The starting design is an antibody Fv modelled against a bacterial addiction module toxin of the RelE/StbE family. All structures and binding outcomes here come from prediction, and none from measurement.

Target sequence: MIKTFSDRETKKIYDQEFSKKLPRNIQIVALRKLLLLNNAKSIADLKNPPANHLEKLKGDRQGQYSIRINDQWRICFRWQDADSSIYDVEIVDYH

Starting design: VH: EVTLKESGPALVKPTQTLTLTCTFSGFSLSDDDAPNGWIRQPPGKALEWLANILDDTLIEYNPSLKNRLTISKDTSKNQVVLTMTNMDPVDTATYYCARGEIFSLDVWGQGTMVTVSS VL: DIQMTQSPSSLSASVGDRVTITCLASEDIHKLLAWYQQKPGKAPKLLIYAAKKLESGVPSRFSGSGSGTDYTLTISSLQPEDFATYYCQQRLSESITFGGGTKVEIK

Backbone model:
């Protein structure tokens, strides 16, 4: 279950509000992925569908995971195993 | 103001392929990523969604019709094109194109009636 | 596929009546639901999106509510121009589906 967002635009998408700052073509896909995150019971659930390309991040984002929206955009987040909680959810441009 | 207009044949024979074109005005497909789609309505019946295209790599089809449908964008002509193969009299309907906003279909064309008969 | 069951299929009401139309989804659609109005011989027109958000230019007598699987369109005071067929539509899945429609007739 998602507990926090790290930016306003990601929260707006989750609340089904249009973002002027994000590309139009990713927002419905981003929302579907955010709902998938909220319903996940384990980190392994996010390996499906395989197109998520679940990845444990390194470097500046160490301690985070990502799933893909498309080839350029991802959702980054922190996962807590103890209660299946998700923190710091953010839609990120990876180009 | 954004407007959409459907064009194509009013009459198609059984087994033929239908090609429908949606032309956009007041808005450029090359500049805008909005989803575009097709919906049909048989006379006196409910709306039936056919296909959406967000871009060339993200296309959604009605699964019961998927093997008969192809949707594409032609940004140079500011058009979205739907092709439906093996037409049958049960496919007689008004065909609408629509622009998707993120959570809905906010702009619709006026529709074009397609009759499938001998 | 997410099936949308819309009820009633038709109704008759008088001007000034409160009208309620329901739409049931076969699974939780997380308020990704739109309502359309279609008058005879015309294309559908978007009324409400995200279950409750009123489209620009739509009269305030129209309202939407609901969550999970159960959604409602309400017309608080029916007007003569409101005779039409109304459709719900879900967009949670990539396989978009419409309800069967509700025909509203004015007495």
């Amino acid at each position: 279950m998602i507990k926090t967002f790290s930016d306003r635009e990601t929260k707006k998408i989750y609340d089904q509000e249009f973002s002027k700052k994000l590309p139009r073509n990713i927002q419905i896909v981003a929302l579907r992925k955010l709902l998938l995150l909220n319903n996940a019971k384990s980190i392994a659930d996010l390996k499906n569908p395989p197109a998520n390309h679940l990845e444990k991040l390194k470097g500046d984002r160490q301690g985070q995971y990502s799933i893909r929206i498309n080839d350029q955009w991802r959702i980054c987040f922190r996962w807590q195993d103890a209660d299946s909680s998700i923190y710091d959810v953010e839609i990120v441009d990876y180009h | 103001e954004v407007t959409l207009k459907e064009s194509g044949p009013a009459l198609v024979k059984p087994t033929q392929t239908l090609t429908l074109t949606c032309t956009f005005s007041g808005f450029s497909l090359s500049d805008d990523d909005a989803p575009n789609g097709w919906i049909r309505q048989p006379p006196g019946k409910a709306l039936e969604w056919l296909a959406n295209i967000l871009d060339d790599t993200l296309i959604e089809y009605n699964p019961s019709l998927k093997n008969r449908l192809t949707i594409s964008k032609d940004t140079s002509k500011n058009q979205v094109v739907l092709t439906m193969t093996n037409m049958d009299p049960v496919d007689t309907a008004t065909y609408y194109c629509a622009r998707g906003e993120i959570f809905s279909l906010d702009v619709w064309g006026q529709g074009t009636m397609v009759t499938v008969s001998s | 596929d997410i099936q949308m069951t819309q009820s009633p299929s038709s109704l008759s009401a008088s001007v000034g009546d409160r009208v309620t139309i329901t739409c049931l989804a076969s699974e939780d659609i997380h308020k990704l639901l739109a309502w359309y109005q279609q008058k005879p011989g015309k294309a559908p027109k978007l009324l409400i999106y995200a279950a409750k958000k009123l489209e620009s230019g739509v009269p305030s007598r129209f309202s939407g509510s609901g969550s999970g699987t159960d959604y409602t369109l309400t017309i608080s005071s029916l007007q003569p121009e409101d005779f039409a067929t109304y459709y719900c539509q879900q967009r949670l899945s990539e396989s978009i589906t419409f309800g069967g429609g509700t025909k509203v007739e004015i007495k």

Antibody residues carry the prefix H: (heavy) or L: (light), and residues without a prefix belong to the target. Numbering runs sequentially along each chain.

The Fv sits across a helical stretch of the toxin and a neighbouring loop. In the middle, H:Ile102 rests against Phe18, Gln27 and Ile28, while H:Phe103 covers Gln16, Ile28 and Leu31. Beside them, L:Leu32 meets Gln16 and Leu31. On one flank, Arg24 forms salt bridges with H:Asp32 and H:Glu101. On the other, Arg32 pairs with H:Glu60 and hydrogen-bonds to the CDR-L3 backbone.

Each variant is built on, and compared with, the best design so far, called the template.

## Variant 1

H:Leu58Val with L:Leu92Trp is predicted to be neutral, so the starting design remains the template. The tryptophan keeps the backbone hydrogen bond to Arg32 and lays its ring against Arg32 and Leu35, while H:58 stays peripheral. New hydrogen bonds reach Gln16 and Glu17, but the H:Glu60 salt bridge and the L:His30 bond to Gln16 disappear. Gains and losses may simply cancel.

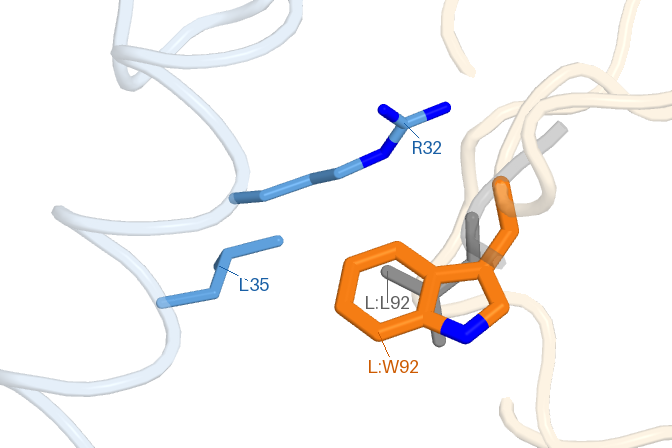
L:Leu92Trp beside Arg32 and Leu35, with the old side chain gray, the new one orange and target residues blue. These views use one predicted model apiece and draw its polar contacts as dashes; the text counts only contacts that most of the models share.

## Variant 2

H:Phe103Met and L:Ala50Lys together give a poorer predicted binder. The lysine adds a hydrogen bond to the Gln16 backbone, though L:Lys53 loses its own. Methionine still reaches Gln16 but gives up Ile28 and Leu31. Losing the broad ring that covers these hydrophobic helix residues is a plausible cause, although neither substitution is tested alone.

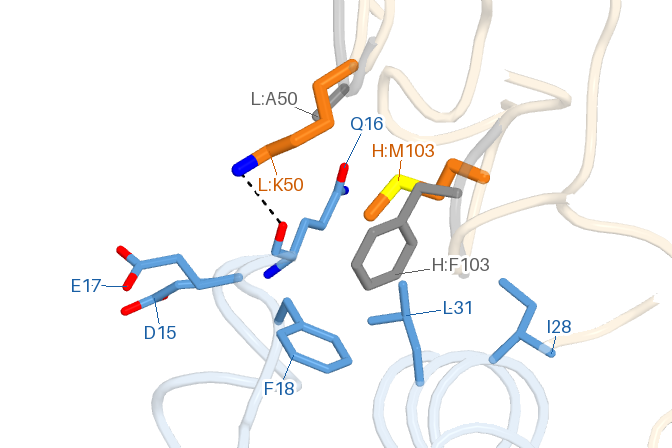
H:Phe103Met and L:Ala50Lys among Gln16, Phe18, Ile28 and Leu31.

## Variant 3

With H:Ile102Val and L:Leu32Glu, the design ranks far lower. It cannot be placed reliably on the target, so its contacts are unknown. Valine shortens a central side chain by one carbon, while glutamate puts a charge where leucine lay against Gln16 and Leu31. Stripping water from a carboxylate in that setting could be costly.

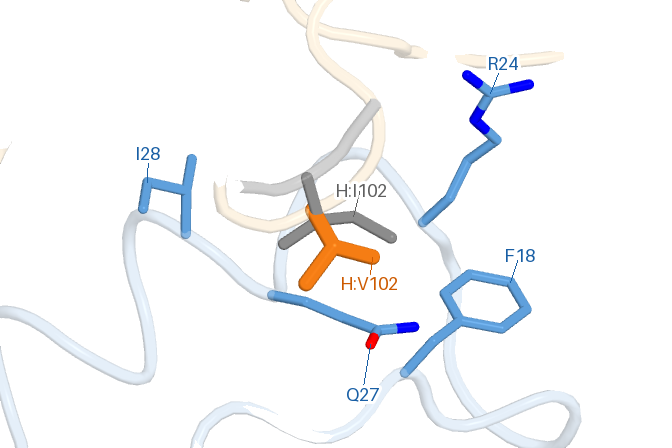
H:Ile102Val with Phe18, Arg24, Gln27 and Ile28.

## Variant 4

H:Glu60Asp plus H:Ile102Phe is predicted to weaken binding greatly. No trustworthy arrangement emerges, leaving only the old contacts as a guide. The shorter aspartate may fall short of Arg32, and a rigid phenyl ring may be too bulky for the space among Phe18, Gln27 and Ile28.

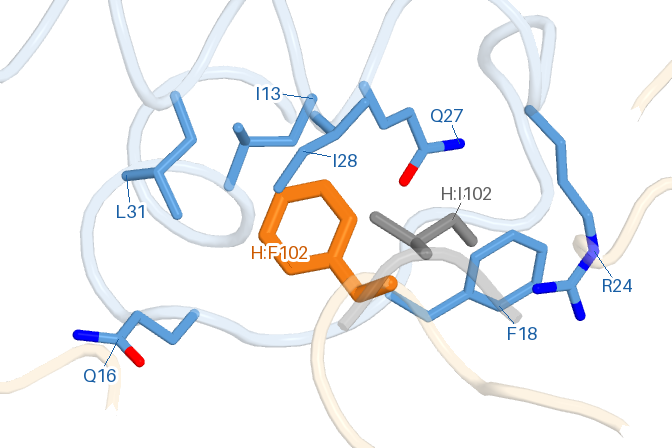
H:Ile102Phe and its surroundings, including Phe18, Gln27, Ile28 and Leu31.

## Variant 5

The CDR-L3 pair L:Leu92Asp and L:Glu94Ala is expected to hurt. In the template, L:Leu92 hydrogen-bonds to Arg32 through its backbone, and L:Glu94 only grazes that residue. Moving the negative charge along the loop might disturb the shape that presents this backbone, but the variant's placement is too uncertain to tell.

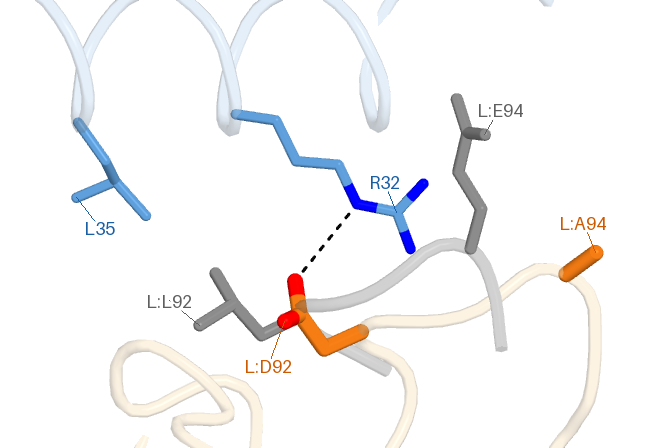
L:Leu92Asp and L:Glu94Ala near Arg32 and Leu35.

## Variant 6

H:Asp33Gly with H:Glu101Asp ranks about level with the template and is not kept. Glycine gives up the contact with Asn25, and the shorter acid at H:101 trades its salt bridge for a glancing approach to Arg24 and Phe18. The losses seem affordable, perhaps because H:Asp32 still pairs with Arg24.

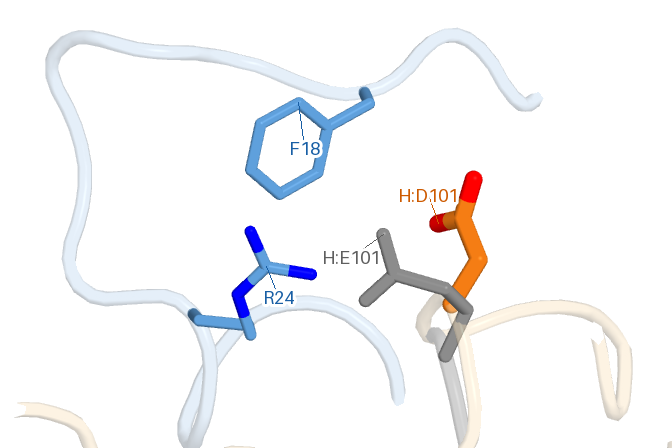
H:Glu101Asp next to Phe18 and Arg24.

## Variant 7

Combining L:Leu32Glu with L:Lys53Arg is predicted to be strongly deleterious, and no dependable model of the complex results. Arginine preserves the charge of the lysine that hydrogen-bonds to the Gln16 backbone, making it the milder change. Glutamate at L:32 now features in two large drops, which suggests that an acid is poorly suited to the surface by Leu31.

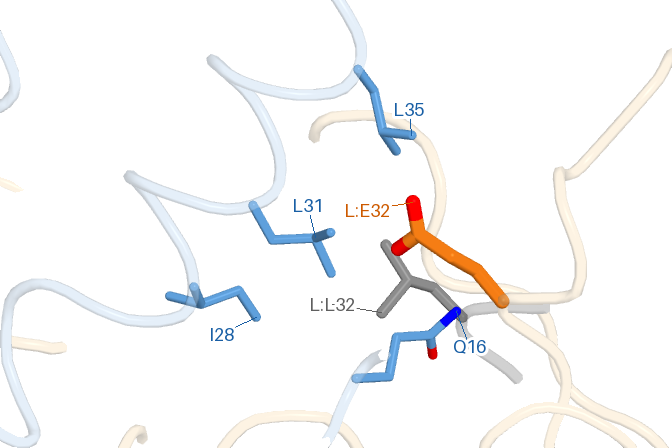
L:Leu32Glu with Gln16, Ile28, Leu31 and Leu35.

## Variant 8

H:Asp32Ser and H:Asp33Asn leave predicted binding essentially unchanged, and the template stands. Serine drops the salt bridge to Arg24, while asparagine only brushes Arg24 and Asn25. This mirrors variant 6: Arg24 appears able to spare one acidic partner while another, here H:Glu101, remains.

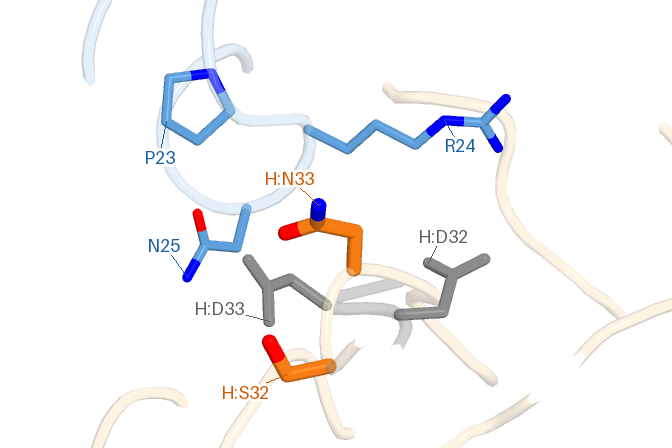
H:Asp32Ser and H:Asp33Asn alongside Pro23, Arg24 and Asn25.

## Variant 9

The variant carrying H:Ile102Val and L:Leu32His ranks lower. Its position on the toxin is unresolved, but it differs from variant 3 only at L:32, so histidine appears less damaging there than glutamate. Its polar ring, though mostly uncharged, may still fit awkwardly against Gln16 and Leu31.

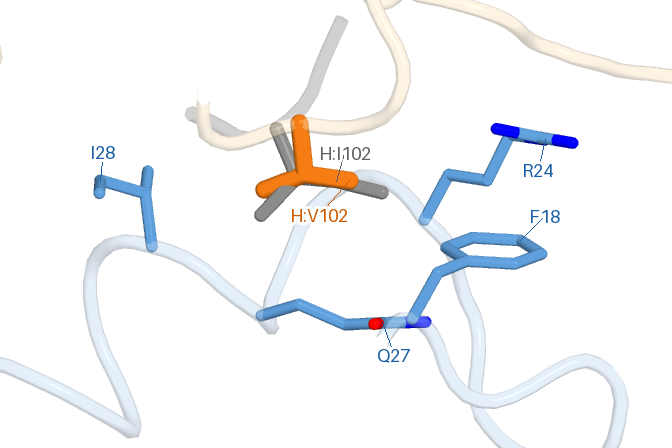
H:Ile102Val amid Phe18, Arg24, Gln27 and Ile28.

## Variant 10

H:Ala34Ser with L:Lys31Asn is expected neither to help nor to hurt, and is set aside. The serine gains a hydrogen bond to Arg24, while asparagine, like the lysine before it, hardly reaches Gln16. Elsewhere, H:Leu54 settles against Asn25 and L:Lys53 loses its bond to Gln16. A new hydrogen bond may gain little when it merely replaces one with water.

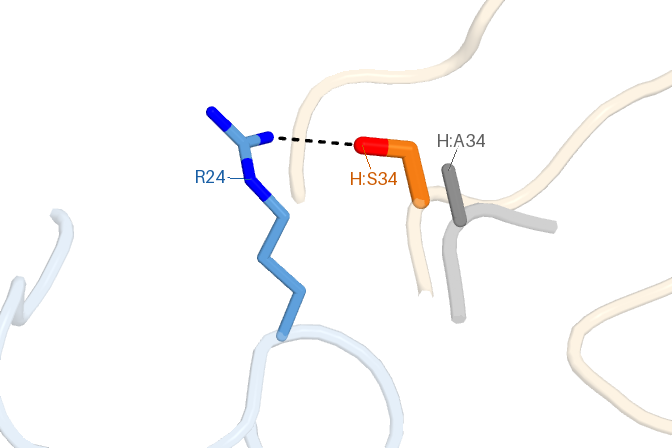
H:Ala34Ser beside Arg24.

## Variant 11

H:Asp32Tyr and L:Lys31Tyr are together predicted to weaken binding. The first removes a salt bridge to Arg24 and the second enlarges a residue at the fringe of Gln16. Both positions have accepted small polar replacements, so aromatic bulk is a likelier problem than lost charge, although there is no reliable structure to confirm it.

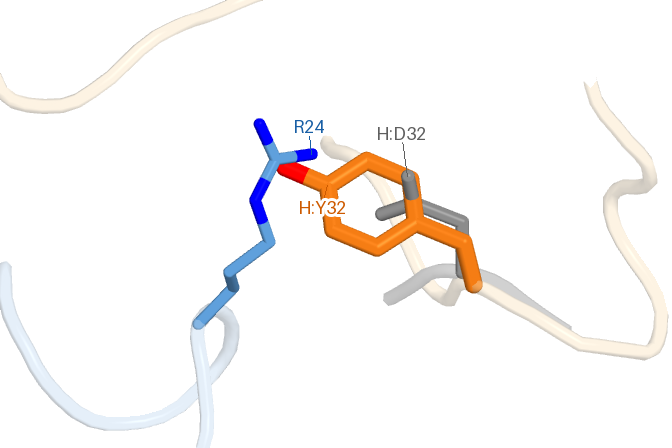
H:Asp32Tyr near Arg24, with the variant laid onto the template's pose.

## Variant 12

H:Ile102Val with L:Leu32Ala gives a better predicted binder, which becomes the template. Valine retains Phe18, Gln27 and Ile28 and adds Arg24, whereas alanine lets go of Leu31 and only skims Gln16. H:Phe103 gains Gln27 and L:Tyr49 hydrogen-bonds to Glu17, while the bonds from L:Lys53 to Gln16 and from L:Arg91 to Arg32 lapse.

Variants 3 and 9 carry the same valine, so the advantage over them comes from L:32. A small, uncharged side chain there may let the neighbouring loops seat better. Whether valine itself helps remains open.

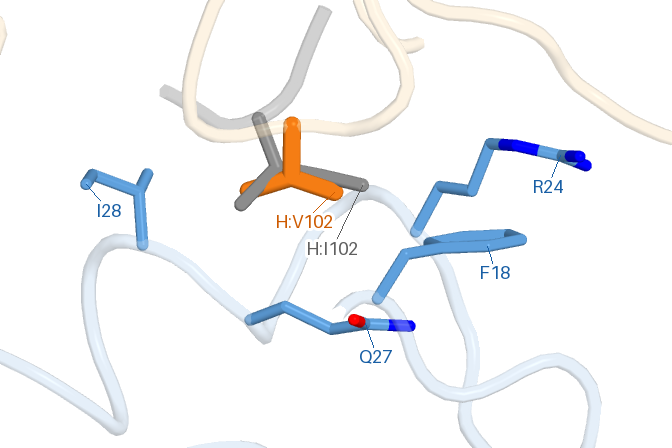
H:Ile102Val facing Phe18, Arg24, Gln27 and Ile28.

## Variant 13

Adding H:Asp55Ser and L:Arg91Tyr is predicted to be beneficial, and both pass into the template. The old arginine makes only faint contact with Ile28 and the like-charged Arg32. Tyrosine lies against Gln16 and Ile28, hydrogen-bonds to Gln16 and restores the backbone bond to Arg32.

Serine gives up the aspartate's hold on Asn25, although the H:Leu54 backbone picks up a bond there, and H:Val102 moves off Arg24 and Ile28. Exchanging a repulsive charge for a well-seated ring is the likelier source of the gain, but the two substitutions are not separated.

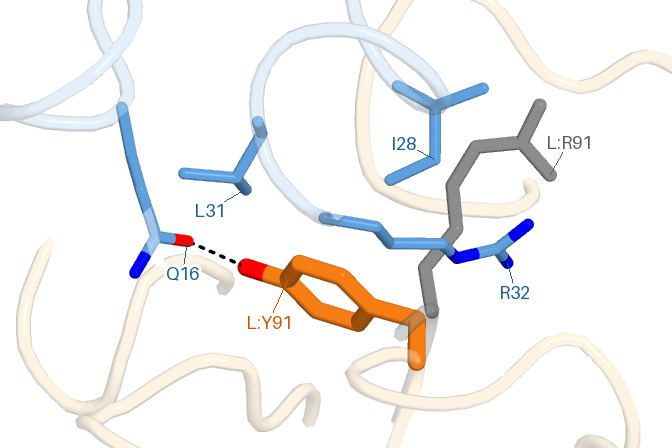
L:Arg91Tyr among Gln16, Ile28, Leu31 and Arg32.

## Variant 14

H:Glu101Asp plus L:Lys53Arg ranks about the same, leaving the template as it is. Aspartate keeps the salt bridge to Arg24 but no longer lies against it, a contact that H:Val102 regains. In this template L:Lys53 bonds to the backbones of Asp15 and Gln16 and pairs with Glu17. Arginine keeps only the Asp15 bond, suggesting that the others are dispensable.

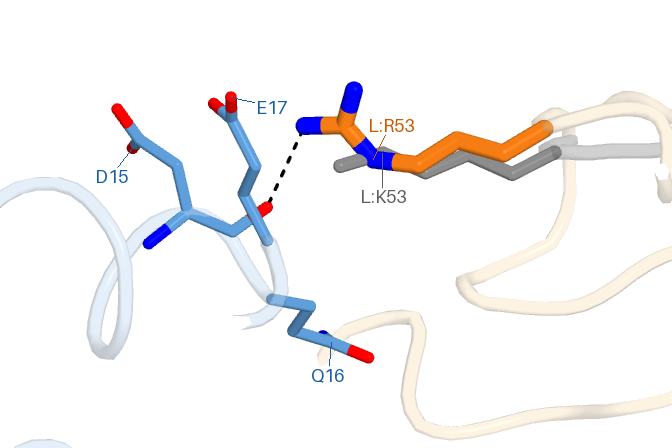
L:Lys53Arg by Asp15, Gln16 and Glu17.

## Variant 15

H:Leu54Ser and L:Ser93Glu make a poorer predicted binder. Serine at H:54 loses both the leucine's close contact with Asn25 and its backbone hydrogen bond. Glutamate at L:93 loses the backbone bond to Arg32 and forms no salt bridge in return. Either loss could matter, and both illustrate how backbone contacts can change when only side chains are substituted.

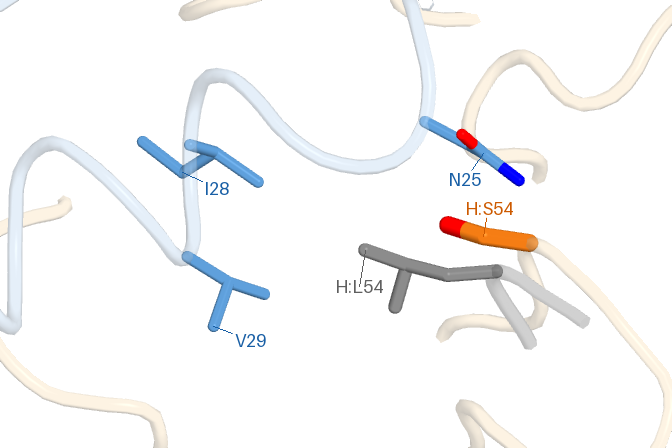
H:Leu54Ser with Asn25, Ile28 and Val29.

## Variant 16

H:Glu101Asp with L:Ala32Asp is expected to hurt badly, and the complex can no longer be modelled with confidence. Because the same template tolerates H:Glu101Asp in variant 14, suspicion falls on L:Ala32Asp. As with glutamate earlier, an acid near Gln16 and Leu31 would probably be partly buried without a compensating charge.

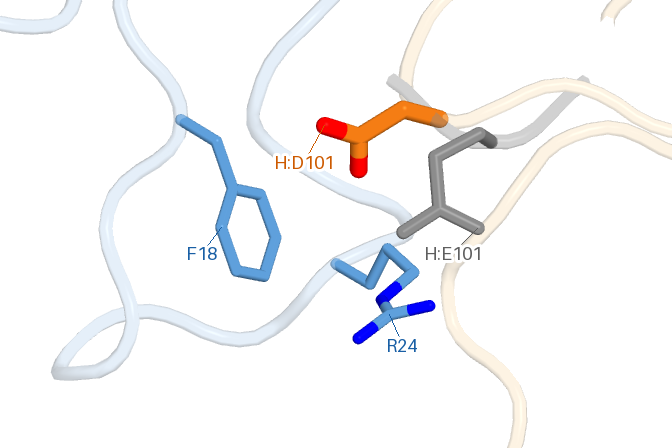
H:Glu101Asp near Phe18 and Arg24, with the variant superimposed on the template's pose.

## Variant 17

L:Lys53Phe together with L:Tyr91Phe ranks far lower. With no credible placement to inspect, the explanation rests on chemistry. Phenylalanine at L:53 cannot reproduce the lysine's polar contacts with Asp15, Gln16 and Glu17, and at L:91 it lacks the hydroxyl for bonding to Gln16. Both remove polar partners from the same target loop, and either may be responsible.

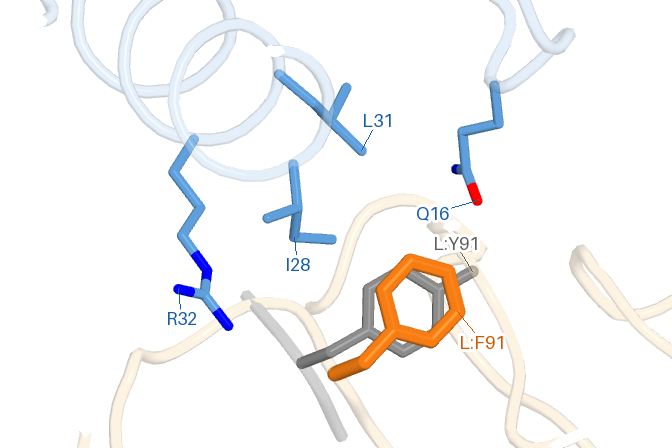
L:Tyr91Phe beside Gln16, Ile28, Leu31 and Arg32.

## Variant 18

H:Gly100Ala with L:Lys53Arg is predicted to strengthen binding, and both are kept. The contacts do not explain why. Neither glycine nor alanine at H:100 steadily touches the target, arginine again retains only the Asp15 backbone bond, and H:Phe103 loses a contact with Glu17. Since L:Lys53Arg belongs to a neutral pair in variant 14, one possibility is that alanine helps by restricting the flexibility of CDR-H3.

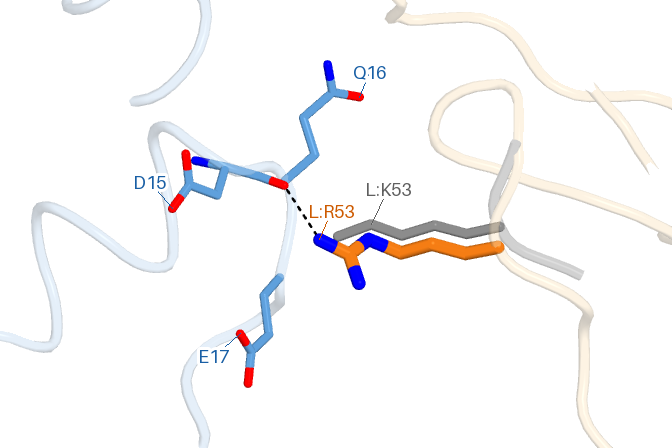
L:Lys53Arg alongside Asp15, Gln16 and Glu17.

## The resulting design

Variant 18 is the best design overall and ranks far higher than the start, although its predicted interface is only moderately confident. It carries H:Asp55Ser, H:Gly100Ala, H:Ile102Val, L:Leu32Ala, L:Lys53Arg and L:Arg91Tyr.

Final design: VH: EVTLKESGPALVKPTQTLTLTCTFSGFSLSDDDAPNGWIRQPPGKALEWLANILSDTLIEYNPSLKNRLTISKDTSKNQVVLTMTNMDPVDTATYYCARAEVFSLDVWGQGTMVTVSS VL: DIQMTQSPSSLSASVGDRVTITCLASEDIHKALAWYQQKPGKAPKLLIYAAKRLESGVPSRFSGSGSGTDYTLTISSLQPEDFATYYCQQYLSESITFGGGTKVEIK

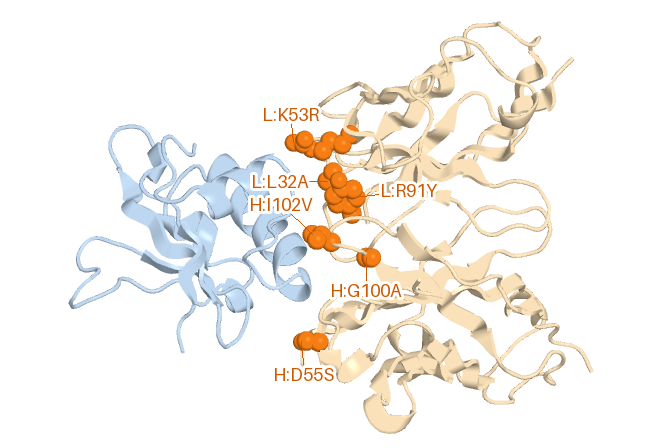
The whole final complex, with the target pale blue, the binder pale orange and side chains that differ from the start as orange spheres.

## What this target wants

The predictions favor a hydrophobic centre over Phe18, Ile28 and Leu31, with phenylalanine at H:103 and a compact branched residue at H:102, possibly steadied by alanine at H:100. Beside it they favor alanine at L:32 and tyrosine at L:91, which can both cover Ile28 and hydrogen-bond to Gln16.

Around that centre, the preferred designs keep lysine or arginine at L:53 for the target backbone near Asp15, and leucine at H:54 by Asn25. They hold Arg32 with H:Glu60 and the backbone of L:91 to L:93. Arg24 is met by acids in CDR-H1 and at H:101, though one of its salt bridges can be spared.

The clearest thing to avoid is an acid at L:32, which accompanies a large predicted loss each time it appears. Paired substitutions also argue, less decisively, against aromatic bulk at H:102, H:32 or L:31, against new acids at L:92 or L:93, and against removing the polar groups that face Asp15 to Glu17.